A histidine on a loop, a few residues past two arginines on a short helix, marks this site on an HK97 gp10 family phage protein from Actinomycetota. The binder is a helical miniprotein of 93 residues. Every structure and outcome here is computed, and none comes from an experiment.

Target sequence: MDARDDRLEMADALARQRQAESRAASALIQAFVSDAVAAGLAPETLTARTYDGRSRVRTSVTGWYLKRDRSVGVGTDGSFYVLSTPGGLRERLRGAHLSPADPPLELGRGARDGESLPLDEALRKRLAGGDSWG

Starting binder: DEEEDEDEDESLSDQMEELRSMLAIYLNALKQFQALMKQFARIIKKAIKSGASPKTIKKLRRNRRRYQKRFKEQMKDMREDIMEEMEEMRENQ

In silico complex, binder last:
Amino acid sequence: MDARDDRLEMADALARQRQAESRAASALIQAFVSDAVAAGLAPETLTARTYDGRSRVRTSVTGWYLKRDRSVGVGTDGSFYVLSTPGGLRERLRGAHLSPADPPLELGRGARDGESLPLDEALRKRLAGGDSWG
Amino acid sequence: DEEEDEDEDESLSDQMEELRSMLAIYLNALKQFQALMKQFARIIKKAIKSGASPKTIKKLRRNRRRYQKRFKEQMKDMREDIMEEMEEMRENQ
């Protein structure tokens, strides 16, 4: 078997694994959104941190933060967001547009502080914390 | 005068990108609101079917109305900003 063909098969397997992870994470998020609305957990306008780290700007996303550092969140449509944006003057005045990201099953993987949190645990804690999770 | 025309063309291109960004923000906010309304509809229907108390159902409907009012005001402000940007572009042509 050609070594090039083996590399292509391995890349395909990795892609399928990533897609399966994202699909599983999305299902967890959709269940959370349904539970949060049923519990009366008010969604809020999410903010994103500018790349220079000096400020946060409003986004068009309505939903919930999943980490206390407000680095990630989910929208009421079940989409997942990394809450970061370049942060121009107009974005500070009029808000930033964010595109959804593929959700991972573990939040903060590879973060500088080394702290990671399974998605299902983050969602459970967010739901349990209610309005005081903050 | 030709420098002024080139400055206006560059300004118009910047205004088009700003308008595109404003429209993307508006449409995403609408999508998020529509998703929230669908969630309320499912949850209220389920609560009624399962015999939830009138107080529980009334609280869900009140929360829905509060979000609808807040969303209408937010979208009105965004539309006014978009229309103002479009008018400024026409005046600069």
């Amino acid at each position: 078997m050609d070594a090039r063909d083996d590399r292509l098969e391995m890349a395909d397997a990795l892609a399928r694994q990533r897609q399966a992870e994202s699909r599983a994470a999305s299902a967890l998020i959709q269940a959370f959104v349904s539970d949060a609305v049923a519990a009366g957990l008010a969604p809020e306008t999410l903010t994103a941190r500018t790349y220079d780290g000096r400020s946060r700007v409003r986004t068009s996303v309505t939903g919930w933060y999943l980490k206390r550092d407000r680095s990630v969140g989910v929208g009421t449509d079940g989409s997942f967001y990394v809450l970061s944006t370049p942060g121009g003057l107009r974005e500070r005045l009029r808000g930033a547009h964010l595109s959804p990201a593929d959700p991972p099953l573990e939040l903060g993987r590879g973060a500088r502080d080394g702290e990671s949190l399974p998605l299902d645990e983050a969602l459970r804690k967010r739901l349990a914390g209610g309005d005081s999770w903050g | 005068d030709e420098e002024e025309d080139e400055d206006e063309d560059e300004s118009l291109s910047d205004q088009m990108e700003e308008l595109r960004s404003m429209l993307a923000i508006y449409l995403n906010a609408l999508k998020q609101f529509q998703a929230l309304m669908k969630q309320f509809a499912r949850i209220i229907k389920k609560a009624i079917k399962s015999g939830a108390s009138p107080k529980t159902i009334k609280k869900l409907r009140r929360n829905r109305r509060r979000y609808q009012k807040r969303f209408k005001e937010q979208m009105k402000d965004m539309r006014e900003d978009i229309m103002e940007e479009m008018e400024e572009m026409r005046e600069n042509q």

The baseline is the best design so far. Changed residues always belong to the binder, and the residues they touch belong to the target. Binder positions up to 43 discussed here lie on helix 1, and those from 59 on helix 2.

## Mutant 1

Q: Met22 packs against Arg94, Ile25 against Ser60, Gly95 and His97, and Leu36 against Pro43 and Thr76. Gln32 hydrogen-bonds to Thr76, Asp77 and Tyr81. What do Met22→Trp, Ile25→Ser, Gln32→His and Leu36→Val do?

A: Computed binding goes down, and the baseline stays. No reliable pose emerges, so any of the four could be responsible.

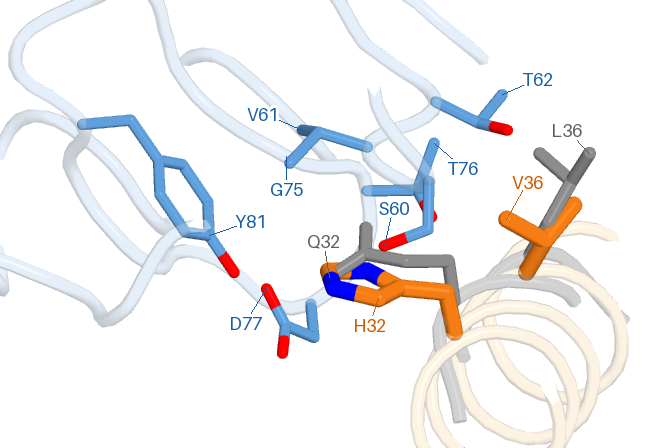
Gln32→His and Leu36→Val overlaid on the baseline pose near target Thr76, Asp77 and Tyr81, with old side chains gray, new ones orange and target residues blue. Here and below, any dashes link polar atoms that lie close in one sampled model; the text goes by what most predictions agree on, which may be fewer bonds.

## Mutant 2

Q: Ala24 grazes His97, and Tyr67 rests on Ala42 and Pro43. How do Ala24→Val and Tyr67→Leu fare with Ile25→Met and Leu36→Phe?

A: The set is predicted to be harmful and is dropped. Its placement is too uncertain to explain why.

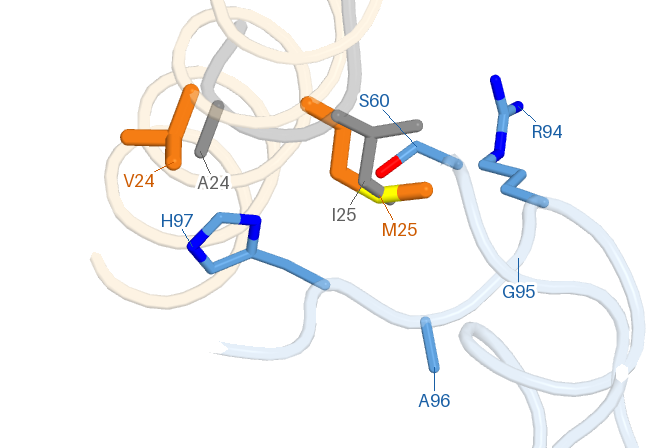
Ile25→Met and Ala24→Val overlaid on the baseline pose near target Ser60 and His97.

## Mutant 3

Q: Asp14 brushes Arg90, Phe40 packs against Val37, and Leu60 skims Val37 and Ala38. What follows from Asp14→Pro, Leu36→Met, Phe40→Tyr and Leu60→Tyr?

A: Predicted affinity is lower, with no dependable pose, so the baseline holds. Proline can disrupt a helix, but its effect is not isolated.

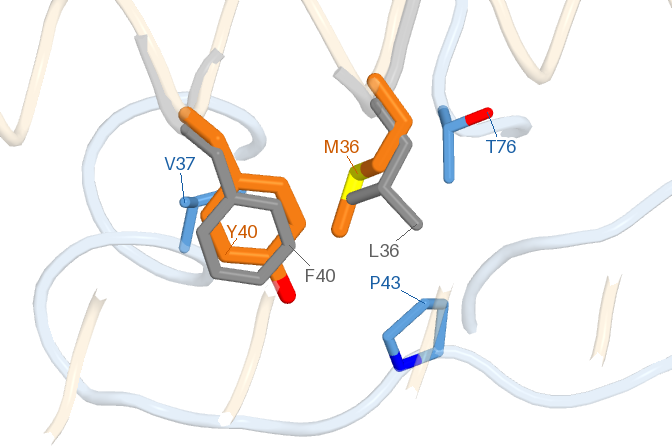
Leu36→Met and Phe40→Tyr near target Val37, Pro43 and Thr76.

## Mutant 4

Q: Asp9 has no steady partner, Lys31 barely reaches Asp77, and Ile43 sits on Val37 and Ala38. What about Asp9→Ala, Ile25→Leu, Lys31→Arg and Ile43→Val?

A: Computed binding goes up sharply, making this the baseline. Leu25 adds Ala96 to its contacts, Arg31 forms a salt bridge with Asp77, and Val43 keeps both partners. A closer loop fit and the charge pair plausibly contribute, though neither is tested alone.

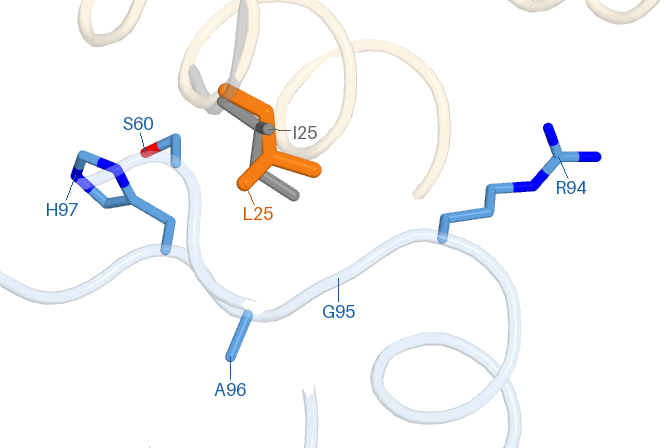
Ile25→Leu beside target Ser60, Gly95, Ala96 and His97.

## Mutant 5

Q: Leu60 now packs against Ala38. What does Leu60→Tyr do alone?

A: It is predicted to impair binding and is discarded. Tyrosine keeps the packing and hydrogen-bonds to Ala38's backbone, while binder Gln39 trades a hydrogen bond to target Gln30 for contact with Val37. The bulkier ring may shift the helices, so an added bond need not be a net gain.

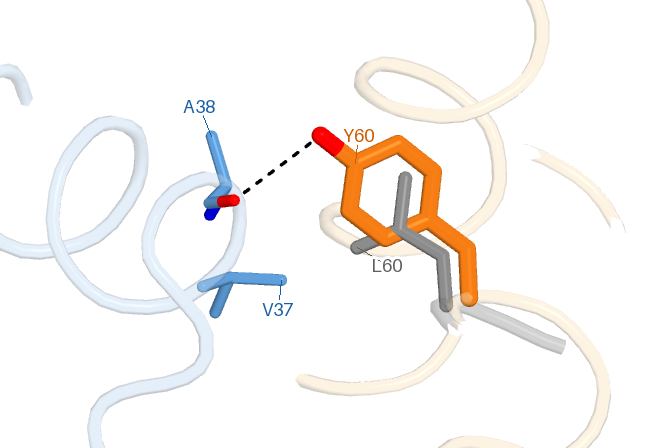
Leu60→Tyr beside target Val37 and Ala38.

## Mutant 6

Q: Met22 lies against Arg94, Ala24 against His97 and Leu36 against Thr76, while Ala29 grazes Ser60. How do Met22→Ala, Ala24→Val, Ala29→Gln and Leu36→Met fare?

A: Predicted affinity is much lower, and the baseline remains. Without a trustworthy pose, the cause is unclear.

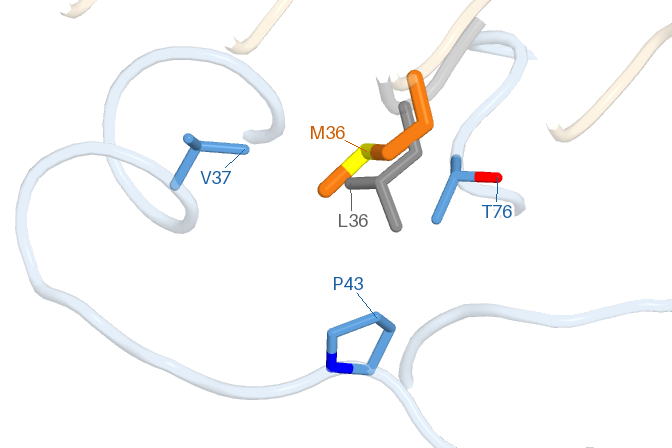
Leu36→Met near target Val37, Pro43 and Thr76.

## Mutant 7

Q: Arg31 pairs with Asp77, and Leu60 covers Ala38. What comes of Asp14→Glu, Arg31→Tyr, Leu36→Ala and Leu60→Val?

A: They are predicted to be very harmful and are dropped. No clear pose forms, perhaps because a charge pair disappears while two nonpolar side chains shrink.

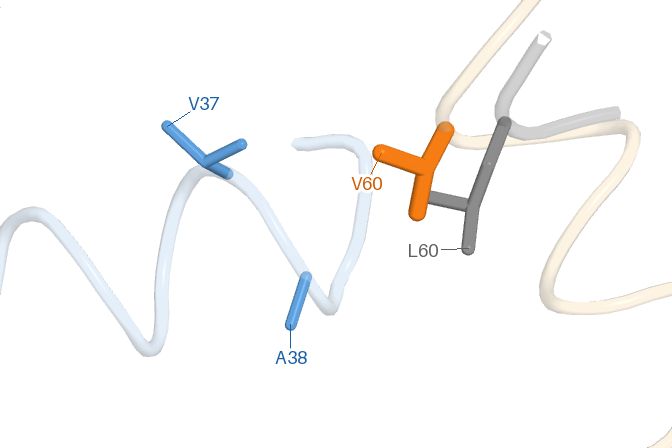
Leu60→Val beside target Val37 and Ala38.

## Mutant 8

Q: Asn28 hydrogen-bonds to Ser60's side chain and backbone and touches His97. What does Asn28→Gln do?

A: This change is predicted to be helpful and joins the baseline. Gln28 gives up the Ser60 backbone bond but keeps the other contacts, packs against Ser60 and Val61, and bonds to Leu98's backbone. One extra methylene apparently lets the amide span two target loops.

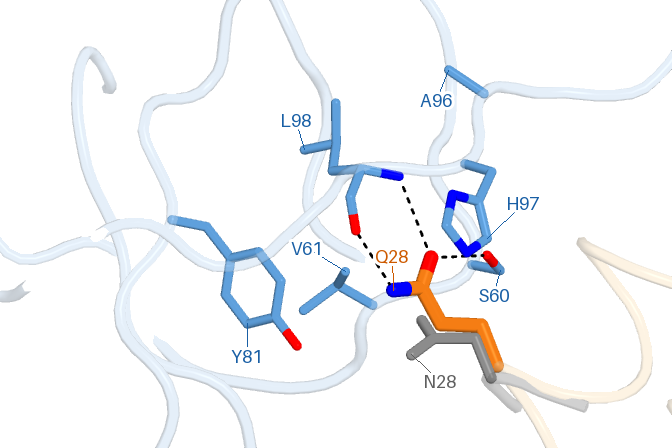
Asn28→Gln among target Ser60, Val61, His97 and Leu98.

## Mutant 9

Q: Gln28 links those loops, while Asn63 and Arg70 skim Gly40 and Pro43, respectively. What about Gln28→Ser, Leu36→Asn, Asn63→Leu and Arg70→Asp?

A: Computed binding goes down steeply, leaving the baseline in place. The pose is unresolved. Serine probably lacks glutamine's reach, though the other changes may matter too.

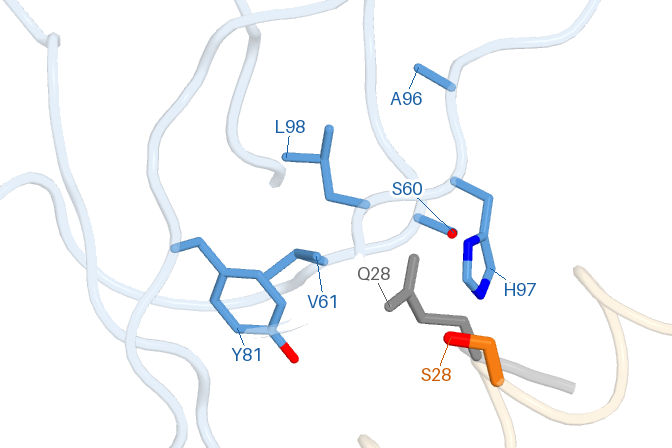
Gln28→Ser overlaid on the baseline pose near target Ser60, His97 and Leu98.

## Mutant 10

Q: Asp81 forms a salt bridge with Arg94, as Arg31 does with Asp77. How do Ala29→Glu, Arg31→Lys, Leu36→Tyr and Asp81→Phe fare?

A: Predicted affinity is lower, so none is kept. Tyr36 spreads over Val33, Val37, Pro43 and Thr76, Glu29 meets Ser60, and Phe81 rests on Arg94. However, both salt bridges vanish, as do binder Gln32's backbone-mediated bonds with Thr76. These losses may outweigh the added packing.

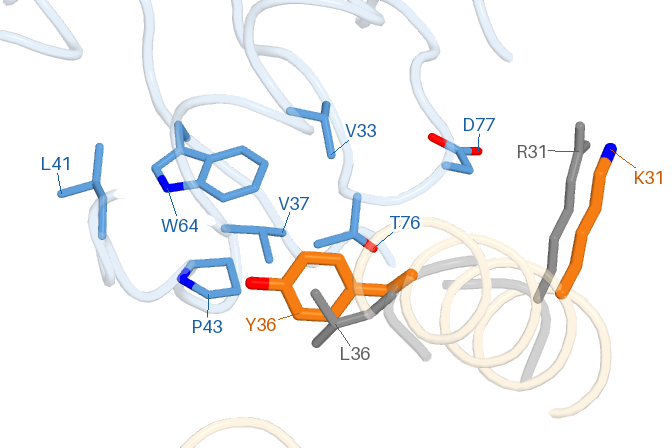
Leu36→Tyr and Arg31→Lys near target Val33, Val37, Thr76 and Asp77.

## Mutant 11

Q: Leu25 nestles against Ser60 and the stretch from Arg94 to His97, and Ala35 touches Asp77. What do Met22→Asp, Ala24→Val, Leu25→Ala and Ala35→Arg do?

A: They are predicted to impair binding severely and are set aside. No credible pose remains. Lost packing may count for more than the complementary charges introduced.

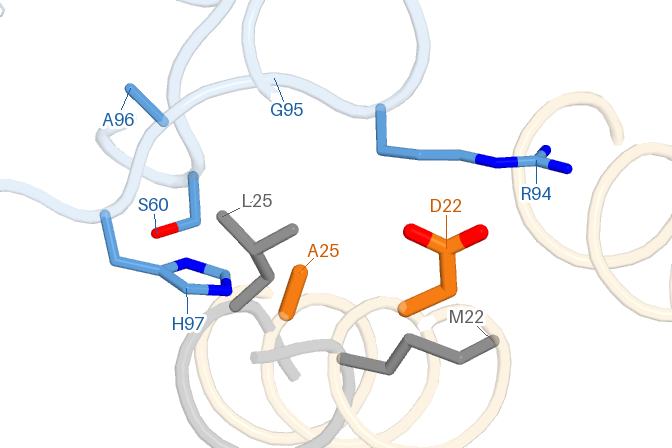
Leu25→Ala and Met22→Asp near target Ser60, Arg94 and His97.

## Mutant 12

Q: Gln32 now hydrogen-bonds to Thr62, Thr76, Asp77 and Tyr81. What follows from Gln28→Ser, Gln32→Ala, Ala35→Ile and Tyr67→Leu?

A: Computed binding goes down a long way, and the baseline stands. The binder has no settled placement, possibly because both central amides go at once.

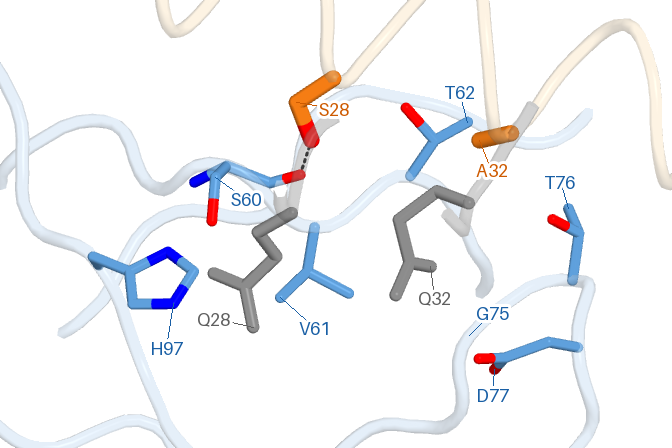
Gln32→Ala and Gln28→Ser near target Ser60, Thr76 and Asp77.

## Mutant 13

Q: Asp81 pairs with Arg94. What happens with Asp81→Asn?

A: It is predicted to be harmless but brings no gain, so Asp81 stays. Asn81 hardly touches Arg94. The bridge seems dispensable, perhaps because binder Glu18 also pairs with that arginine.

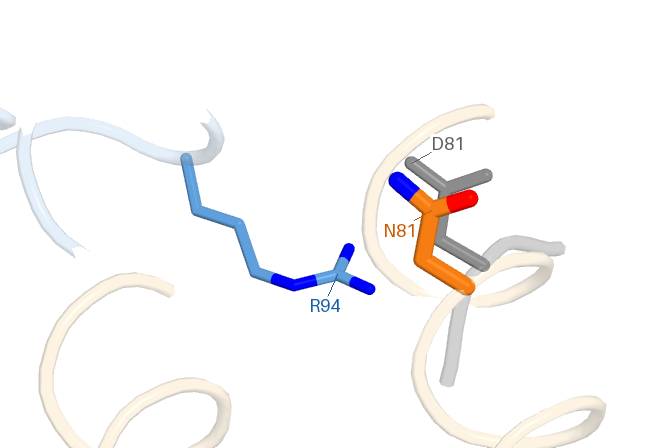
Asp81→Asn beside target Arg94.

## Mutant 14

Q: Gln28, Arg31 and Gln32 make the central polar contacts. How do Gln28→Met, Arg31→His, Gln32→Glu and Leu36→Phe fare?

A: Predicted affinity is far lower, and the baseline continues. The pose is uncertain, but Glu32 could repel target Asp77 just as Arg31's charge is removed.

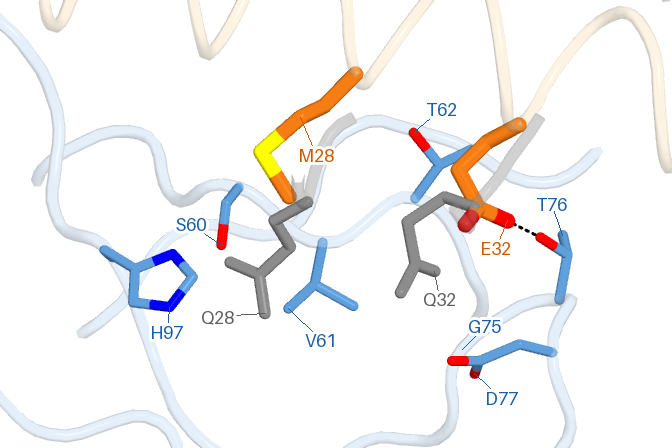
Gln32→Glu and Gln28→Met near target Ser60, Thr76 and Asp77.

## Mutant 15

Q: Glu18 pairs with Arg90 and Arg94, and Gln39 touches Val33. What about Glu18→Asp, Gln28→Phe, Gln39→Asn and Tyr67→Phe?

A: The combination is predicted to be very harmful and is dropped. Asp18 reaches only Arg94, and Phe28 packs between the loops without hydrogen bonds. Asn39 bonds to Thr76's backbone, and Phe67 keeps its contacts. The polar losses at 18 and 28 are likely contributors.

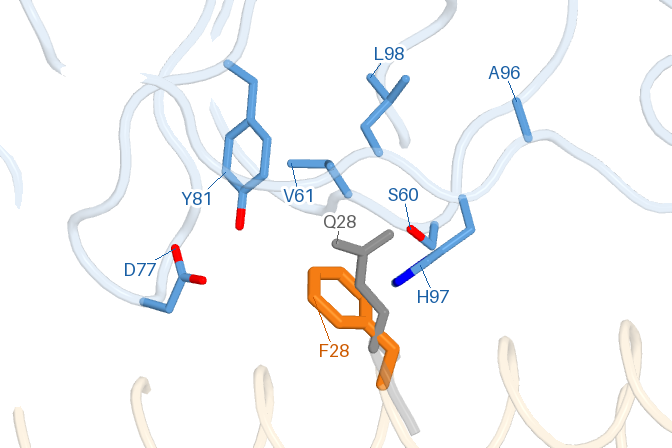
Gln28→Phe among target Ser60, Val61, Tyr81 and His97.

## Mutant 16

Q: Lys59 has no lasting target contact. What does Lys59→Arg do?

A: Computed binding is essentially unchanged, so the baseline keeps lysine. Arg59 only brushes Ala38, probably too lightly to matter.

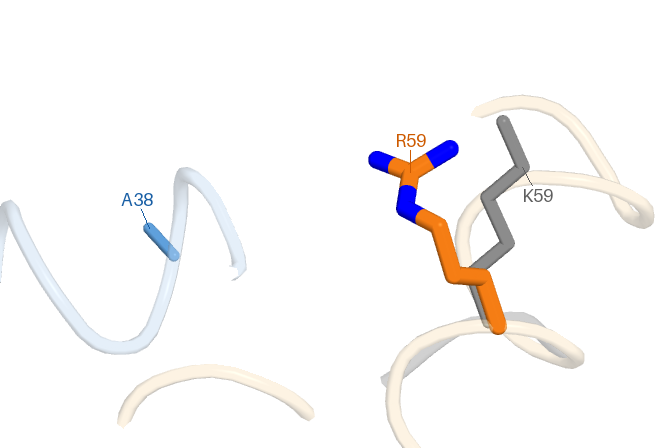
Lys59→Arg near target Ala38.

## Mutant 17

Q: Ser21 grazes Arg90, Gln32 bonds around Thr76, and Gln39 touches Val33. What do Ser21→His, Gln32→Gly, Gln39→Thr and Lys59→Arg do?

A: Together they are predicted to improve binding and become the baseline. His21 packs against Arg90 and Arg94 and bonds to Gly95's backbone. Thr39 meets Val37, and Arg59 bonds to Ala38's backbone. Gly32 retains only a backbone bond to Thr76, while binder Gln28 picks up Tyr81. The new contacts may offset the lost side chain, but no single change can claim the gain.

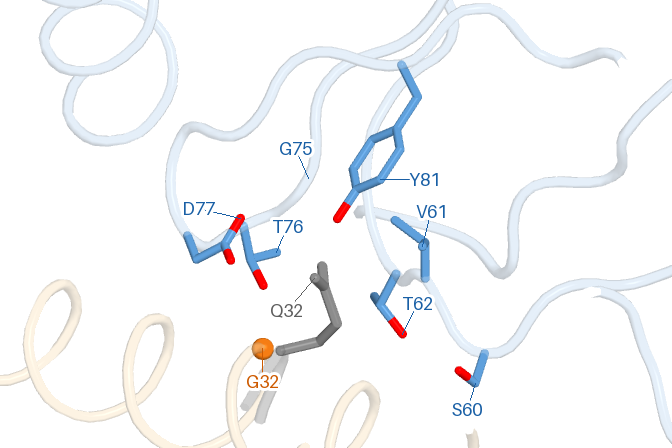
Gln32→Gly near target Thr76, Asp77 and Tyr81.

## Mutant 18

Q: His21 lies against both arginines, and Glu85 now pairs with Arg94. How do His21→Tyr, Gln28→Trp, Leu36→Asn and Glu85→Leu fare?

A: Computed binding goes down markedly, and nothing carries forward. No convincing pose appears. Tryptophan may be too bulky for Gln28's niche, among other possible causes.

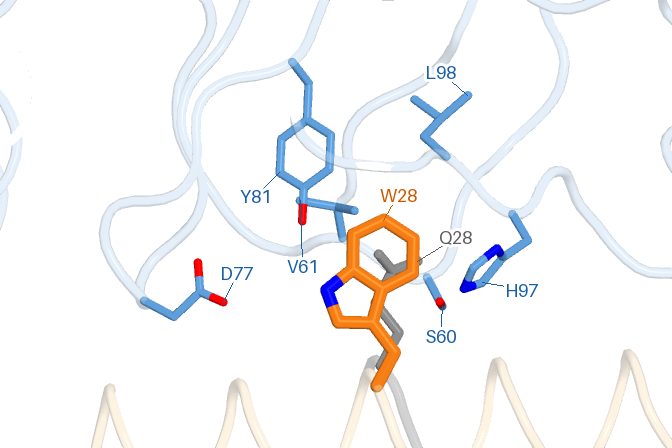
Gln28→Trp overlaid on the baseline pose near target Ser60, Tyr81 and His97.

## Mutant 19

Q: Met22 touches Arg94, Ala35 Asp77, Leu36 Thr76 and Arg59 Ala38. What comes of Met22→Arg, Ala35→Asp, Leu36→Ile and Arg59→Val?

A: Predicted affinity is much lower, so the baseline is retained. The binder shifts: Arg22 and Val59 lose contact, and its Glu18 and His21 leave Arg90. Ile36 adds Val37 and Trp64, while Asp35 bonds to Asp77's backbone but sits near its negative charge. Repulsion there, and between Arg22 and target Arg94, may drive the shift.

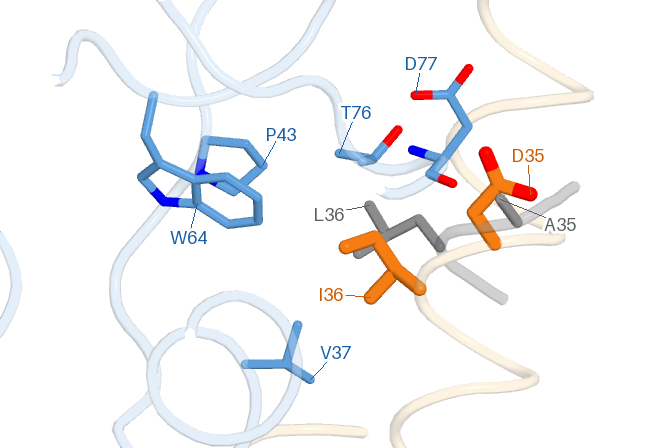
Leu36→Ile and Ala35→Asp near target Val37, Trp64, Thr76 and Asp77.

## The resulting design

Mutant 17 is the best overall, with a confidently modelled interface and much higher predicted affinity than the start. It carries Asp9→Ala, Ser21→His, Ile25→Leu, Asn28→Gln, Lys31→Arg, Gln32→Gly, Gln39→Thr, Ile43→Val and Lys59→Arg.

Final binder: DEEEDEDEAESLSDQMEELRHMLALYLQALRGFQALMKTFARVIKKAIKSGASPKTIKRLRRNRRRYQKRFKEQMKDMREDIMEEMEEMRENQ

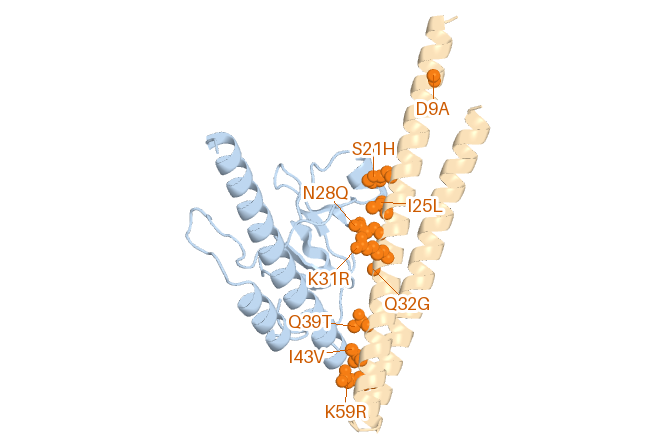
The final complex, with the target pale blue, the binder pale orange and side chains that differ from the start as orange spheres.

## What the target wants

The predictions favor a helix that combines packing with well-placed polar groups. The clearest evidence supports glutamine at binder position 28, reaching between target Ser60 and Leu98. Support elsewhere comes mostly from combined changes: Glu18, His21 and Met22 against the target's arginines, Leu25 against its His97 loop, and Arg31 opposite its Asp77. Position 32 can do without a side chain in the final setting.

Farther along, the predictions favor Leu36 on target Thr76, with Thr39, Phe40, Val43, Leu60 and Tyr67 covering the patch from target Val37 to Pro43. Every mutant replacing Leu36 is predicted to lose affinity, although none changes it alone. The binder's Asp81 charge appears optional. The predictions argue against tyrosine at 60 and, less directly, against losing the amide at 28, shrinking 25, or placing like charges beside target Asp77 or Arg94.